# Fitting a helical minibinder to a phage protein

The starting design was a helical minibinder of 68 residues, and it had no well-defined position on its target, a phage protein. Every structure and change in binding described here came from computer prediction, with nothing measured at the bench.

Target sequence: MKHKLLKIANDLNTLIIYSKENVECSFETGVCEDEVILFFHHYSDEYNTEVKNILFAEYHTSEALHDKFELAKKVIKGECLIDE

Starting design: LEEIFEQIEENLEILKRFGGSRLMAVVLTQMGVLERKVKEGNVSEETKERARELKAEVEEVVEELLNN

Predicted starting complex, target first:
Amino acid sequence: MKHKLLKIANDLNTLIIYSKENVECSFETGVCEDEVILFFHHYSDEYNTEVKNILFAEYHTSEALHDKFELAKKVIKGECLIDE
Amino acid sequence: LEEIFEQIEENLEILKRFGGSRLMAVVLTQMGVLERKVKEGNVSEETKERARELKAEVEEVVEELLNN
């Protein structure tokens, strides 16, 4: 599972770094008790909270992680919001 | 308003366990939005009390993280 999270983190960071869109987002890794979690944060005035995040955790299924990864890619490209 | 409470509460639980300066900023941002909506909105006294309690918990968690 950690290998899958590492690949997700690297791919998203690459997309963020090379993005030509003016998208305010960030990425963060957390570790507790040998459990890894990834946070993708996106700031937008369109959110009722002005910011939302996507969580990638070791307890998520591979299918859920894939769906979350695809959503994050679209958000980085400016194509949608989190929870669309 | 319930969606905002839920987002803050969920993120706060994660923040307590994993920390992170970016997640801390997210929680503080969302808490600020909640406070503005409660101040500007026509909300019940129960909702105002819930927001004050949540703010206190957020401040306690943030203080603990900054002191460690």
């Amino acid at each position: 599972m950690k290998h899958k999270l590492l690949k997700i983190a690297n791919d998203l960071n690459t997309l963020i770094i090379y993005s030509k869109e003016n998208v305010e987002c960030s990425f963060e890794t957390g570790v507790c008790e040998d459990e890894v979690i990834l946070f993708f944060h996106h700031y937008s005035d369109e959110y009722n909270t002005e910011v939302k995040n996507i969580l990638f955790a070791e307890y998520h299924t591979s299918e859920a992680l894939h769906d979350k990864f695809e959503l994050a890619k679209k958000v980085i490209k400016g194509e949608c919001l989190i929870d669309e | 308003l319930e969606e905002i409470f839920e987002q803050i509460e969920e993120n706060l639980e994660i923040l307590k366990r994993f920390g992170g300066s970016r997640l801390m900023a997210v929680v503080l941002t969302q808490m600020g939005v909640l406070e503005r909506k409660v101040k500007e909105g026509n909300v019940s006294e129960e909702t105002k009390e819930r927001a004050r309690e949540l703010k206190a918990e957020v401040e306690e968690v943030v203080e603990e993280l900054l002191n460690n």

Mutations always refer to the binder, and each mutant was compared with the best design so far.

## S21T

S21, in the binder's second helix, had no reliable contacts to begin with. Replacing it with threonine left predicted binding about the same. T21 made a backbone hydrogen bond with the target's E28, but such a bond needs no particular side chain. The mutation was set aside.

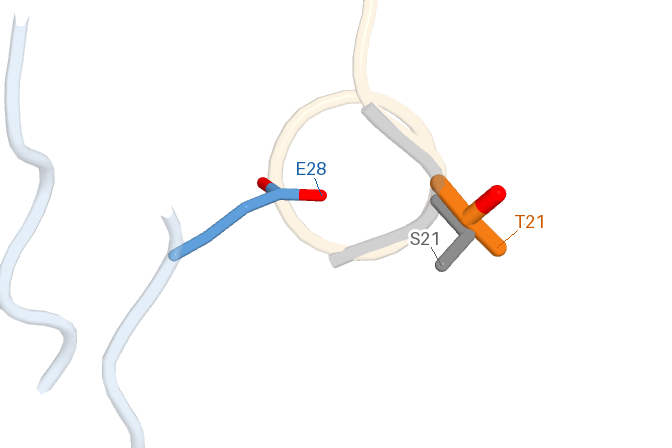
S21T beside the target's E28, with the old side chain in gray, the new one in orange and target residues in blue. Here and below, any dashes link polar atoms that lie close in one sampled model; the discussion ignores those that don't recur across predictions.

## I14F and Q30M

Neither I14 in the first helix nor Q30 in the second had a settled partner. With phenylalanine and methionine in their places, predicted binding was far stronger, and this became the best design so far.

F14 packed against the target's I37, F39 and L55, while M30 lay against T49 and V51. Both probably helped bury nonpolar surface on the target's strands, though their shares of the gain could not be separated.

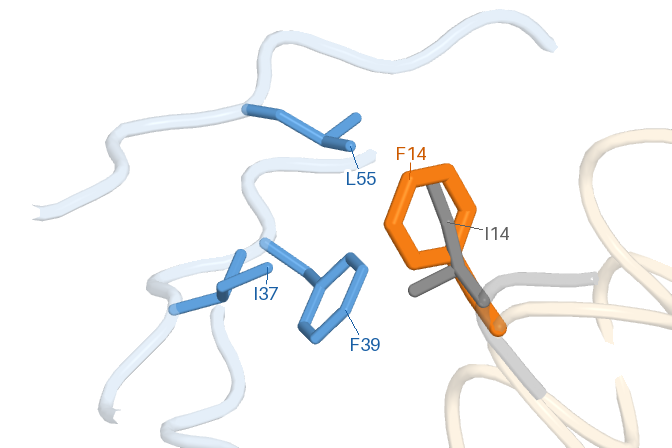
I14F with the target's I37, F39 and L55.

## R17Y and F18N

In the first helix, R17 formed a salt bridge with the target's E35, and F18 covered G30, V31, C32, I37 and F39. Changing both made predicted binding much weaker. The mutant had no dependable pose, plausibly because tyrosine lacked the charge and asparagine was too small and polar for the patch.

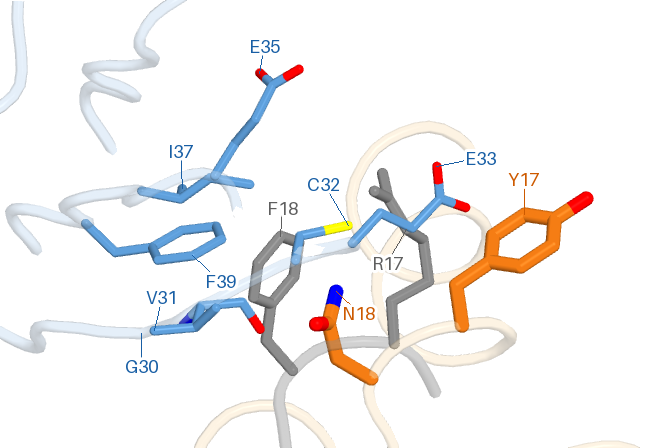
R17Y and F18N near the target's C32, E35, I37 and F39.

## L23R, R36Y and K37H

These mutations ran along the second helix. L23 packed against the target's F39 and made a backbone hydrogen bond with E28, R36 paired with E50, and K37 grazed N48.

Predicted binding fell sharply, and the binder could no longer be placed with confidence. Pushing a charge against F39 or losing the E50 salt bridge could each have contributed.

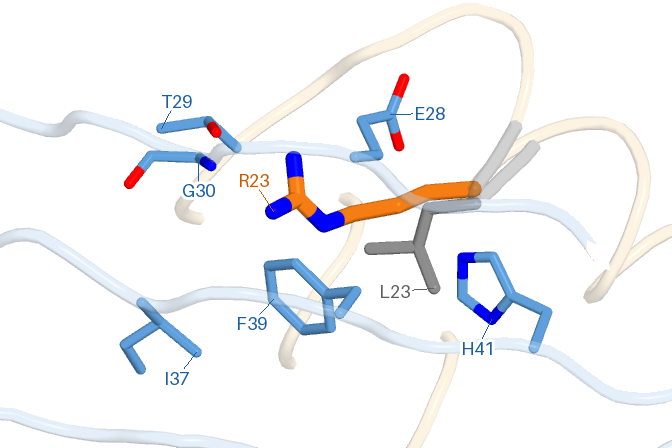
L23R, overlaid on the earlier design's pose, near the target's E28, F39 and H41.

## E3M, F14L and R17T

Here the first helix gave up E3, which hydrogen-bonded to the target's N48; F14, which sat on I37, F39 and L55; and R17, the partner of E35. The result was far weaker predicted binding and no clear pose. Two polar links and an aromatic ring went at once, so no single loss could be blamed.

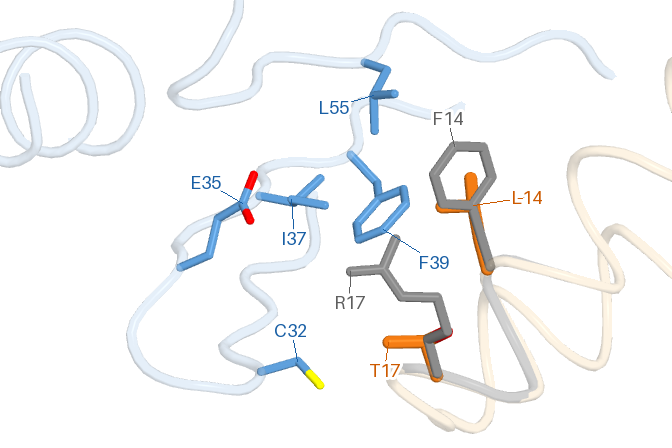
F14L and R17T with the target's E35, I37, F39 and L55.

## R22Q and A25R

Early in the second helix, R22 rested against the target's E28 and shared a backbone hydrogen bond with it, while A25 only brushed Y43. This pair strengthened predicted binding and was carried forward.

Q22 kept the E28 contacts, and also packed against and hydrogen-bonded to the target's S26. R25 lay along Y43 and formed a salt bridge with E24. Arginine seemed well suited there, with a long stem for the ring and a charged tip for the acid, although it was not tested alone.

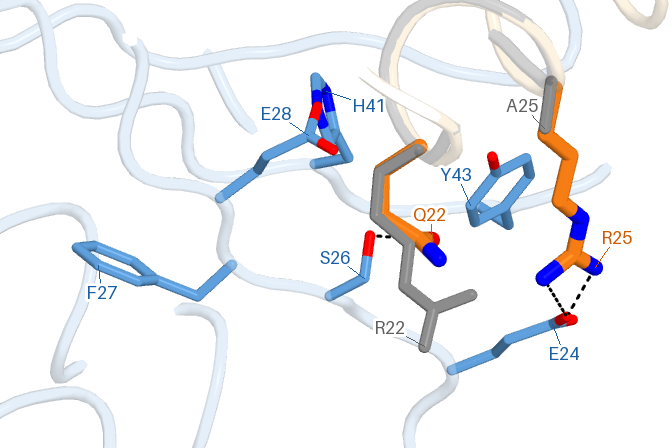
R22Q and A25R with the target's E24, S26, E28 and Y43.

## V26A

The binder's V26, in the second helix, packed against the target's H41 and V51. Trimming it to alanine gave stronger predicted binding and a new best design so far. A26 kept both contacts and gained a backbone hydrogen bond with Y43, suggesting that the smaller side chain let the helix settle closer to the strands.

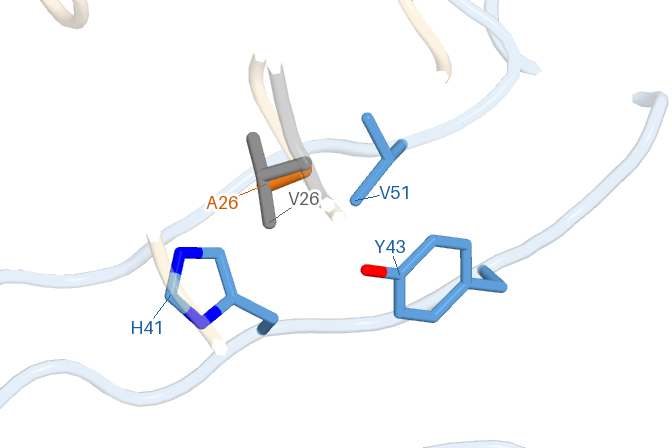
V26A with the target's H41, Y43 and V51.

## F14V and R17E

F14 still spanned the target's I37, F39 and L55, and R17 still paired with E35. With valine and glutamate there, binding was predicted to be much weaker. V14 reached only F39, and E17 touched C32 but put a negative charge near E35. Lost packing and charge repulsion were both likely costs.

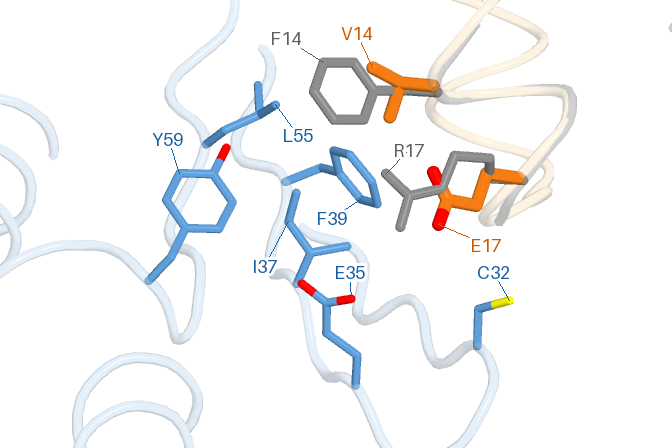
F14V and R17E with the target's C32, E35, I37, F39 and L55.

## I4N, S21T and T47D

I4, near the start of the first helix, leaned on the target's N48. S21 had its backbone hydrogen bond with E28, and T47, in the third helix, made no lasting target contact. Predicted binding came out stronger, and all three mutations were kept.

N4 hydrogen-bonded to the target's N48, as did the binder's K37. T21 retained the backbone bond, and D47 stayed off the interface. A polar partner for N48 was the most visible explanation, but the other two mutations may also have helped.

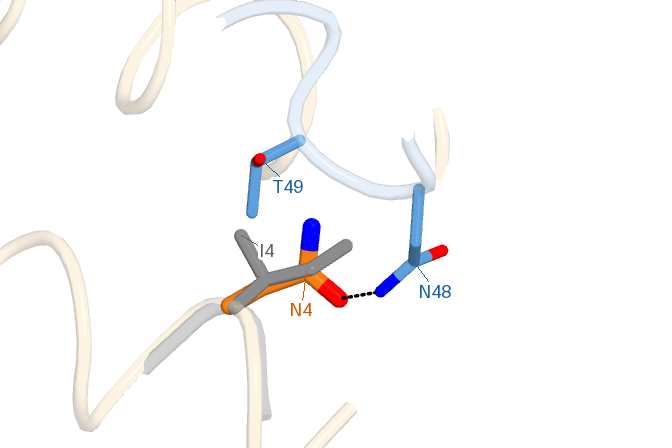
I4N with the target's N48 and T49.

## F18Y and Q22H

F18 lay across the target's G30, V31, C32, E35, I37 and F39, while Q22 engaged S26 and E28. Tyrosine and histidine at these positions weakened predicted binding.

Y18 kept most of the packing and hydrogen-bonded to E35, and the binder's R17 picked up a contact with C32. H22 still touched both its partners but lost the hydrogen bond to S26. With gains and losses mixed, the contacts offered no clear explanation.

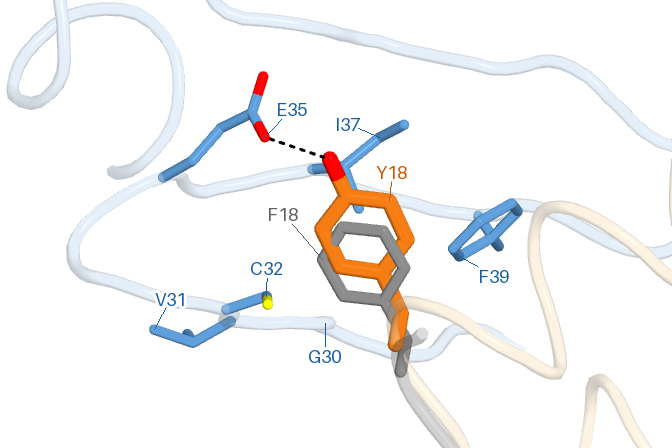
F18Y with the target's G30, V31, C32, E35, I37 and F39.

## Q22T and V33Y

This mutant replaced Q22, beside the target's S26 and E28, and V33, which packed against T49 and E50 farther along the second helix. Far weaker binding was predicted, with no trustworthy pose. Tyrosine may have been too bulky for that target loop, though an effect of threonine could not be excluded.

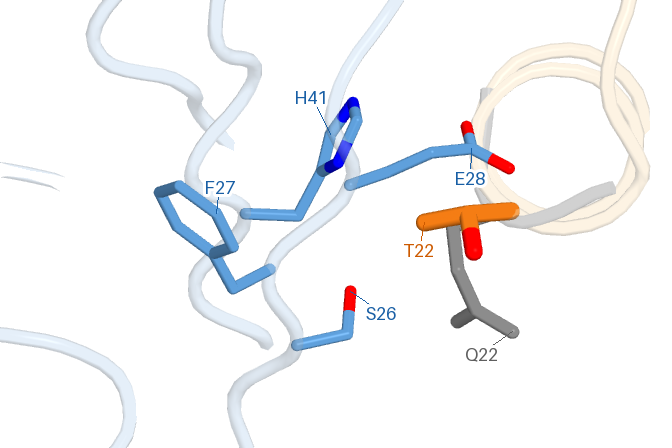
Q22T, overlaid on the earlier design's pose, near the target's S26 and E28.

## Q22A

Alanine alone now replaced Q22, which packed against and hydrogen-bonded to both S26 and E28 of the target. Predicted binding hardly changed, and the design kept its glutamine.

A22 retained the packing and backbone bond with E28 but lost S26. The S26 contacts therefore seemed dispensable, which hinted that the earlier gain from R22Q and A25R owed little to them.

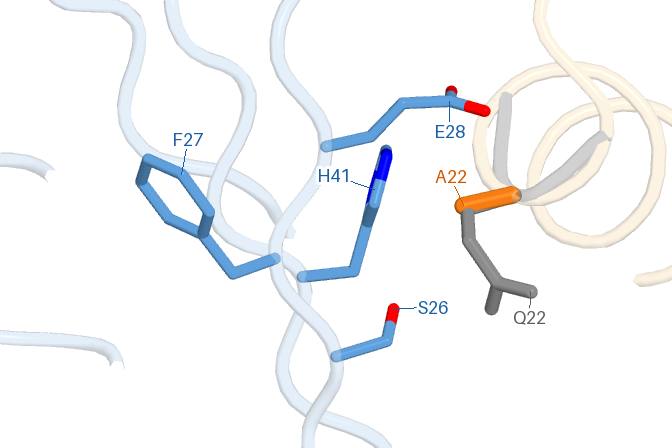
Q22A with the target's S26 and E28.

## E3T and K37I

The binder's E3 and K37 both hydrogen-bonded to the target's N48, and E3 also formed a salt bridge with K52. Swapping them for threonine and isoleucine greatly weakened predicted binding and left the pose uncertain. The shorter, uncharged side chains probably could not maintain the polar network at this end of the interface.

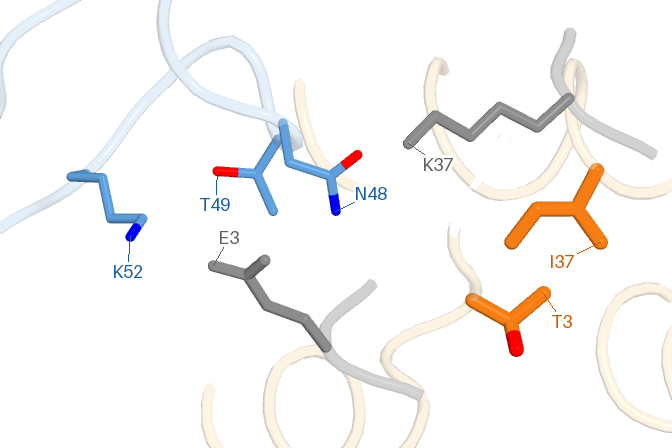
E3T and K37I, overlaid on the earlier design's pose, near the target's N48, T49 and K52.

## F18R

Arginine was tried in place of F18, whose ring covered the target's G30 to C32, E35, I37 and F39. This single mutation made predicted binding far weaker.

R18 found a salt bridge with the target's E28, but packed only against C32 and F39. Elsewhere, the binder's R17 lost its bridge to E35 and A26 lost contact with H41. One new charge pair apparently could not replace a ring that seated both helices.

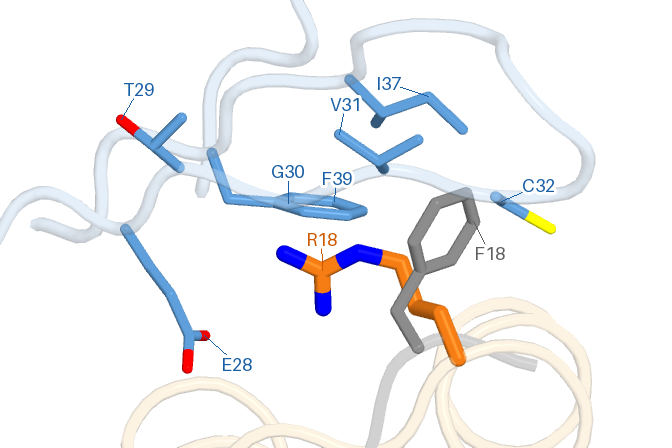
F18R with the target's E28, C32, I37 and F39.

## F14I, L23I and V33A

Three nonpolar contacts were altered: F14 with the target's I37, F39 and L55, L23 with F39 and H41, and V33 with T49 and E50. Predicted binding dropped steeply.

I14 reached only F39, and I23 kept just its backbone bond with E28. A33 held both its contacts, while the binder's E3 and T29 gained packing against T49 and E50, respectively. The thinner coverage around F39 suggested that shape mattered as well as hydrophobicity.

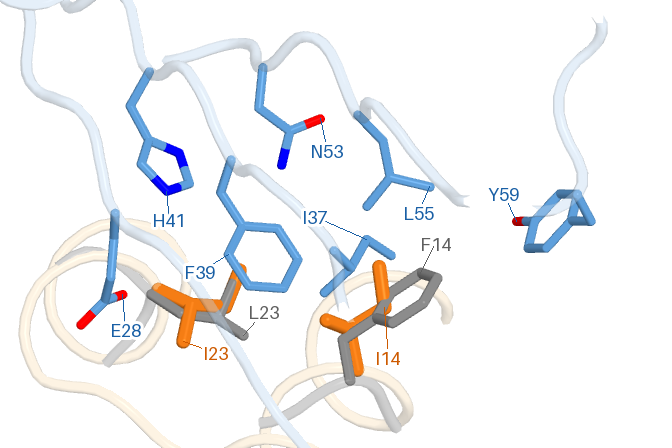
F14I and L23I with the target's E28, I37, F39, H41 and L55.

## N4S and R25F

N4 hydrogen-bonded to the target's N48, and R25 both packed against Y43 and paired with E24. With serine and phenylalanine substituted, predicted binding was weaker.

S4 kept the N48 bond, and the binder's K37 gained one to that residue's backbone. F25 still lay on Y43 but could not form the E24 salt bridge, the likeliest source of the decline.

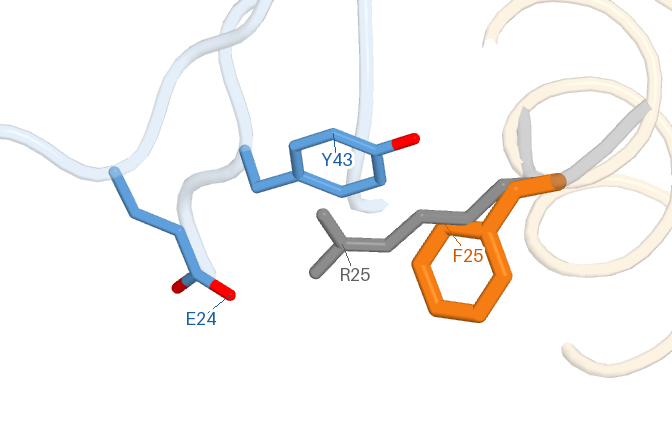
R25F with the target's E24 and Y43.

## What this target wants from a binder

The best design overall carried I4N, I14F, S21T, R22Q, A25R, V26A, Q30M and T47D. It had a confidently modelled interface and far stronger predicted binding than the starting design.

Final design: LEENFEQIEENLEFLKRFGGTQLMRAVLTMMGVLERKVKEGNVSEEDKERARELKAEVEEVVEELLNN

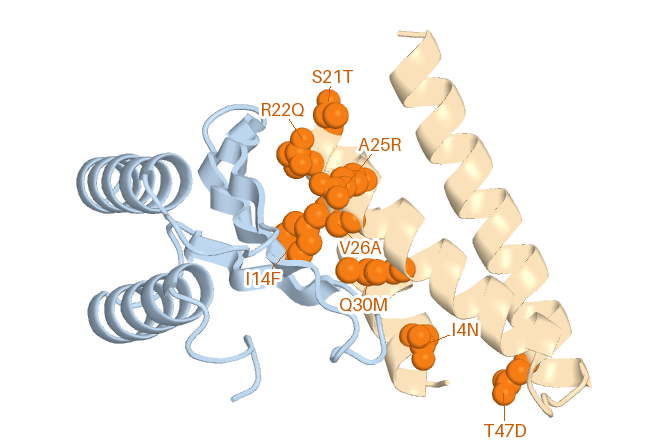
The final complex, with the target in pale blue, the binder in pale orange and side chains that differ from the start as orange spheres.

The predictions favored a nonpolar core around the target's I37, F39 and L55, covered by phenylalanines at binder positions 14 and 18, with leucine at 23 against F39 and H41. Along the second helix, they favored a small alanine at 26, in a design that also set M30 against the target's V51 and V33 against T49 and E50.

Around that core, the favored design matched arginines at 17, 25 and 36 to the target's E35, E24 and E50. Its polar E3, N4 and K37 surrounded the target's N48, with E3 also reaching K52. Position 22 accepted alanine as readily as glutamine.

The clearest thing to avoid was arginine in place of the ring at 18. Mutants with smaller aliphatic residues at 14, a bulky ring at 33 or lost salt bridges also had weaker predicted binding, although those changes were only ever tested alongside others.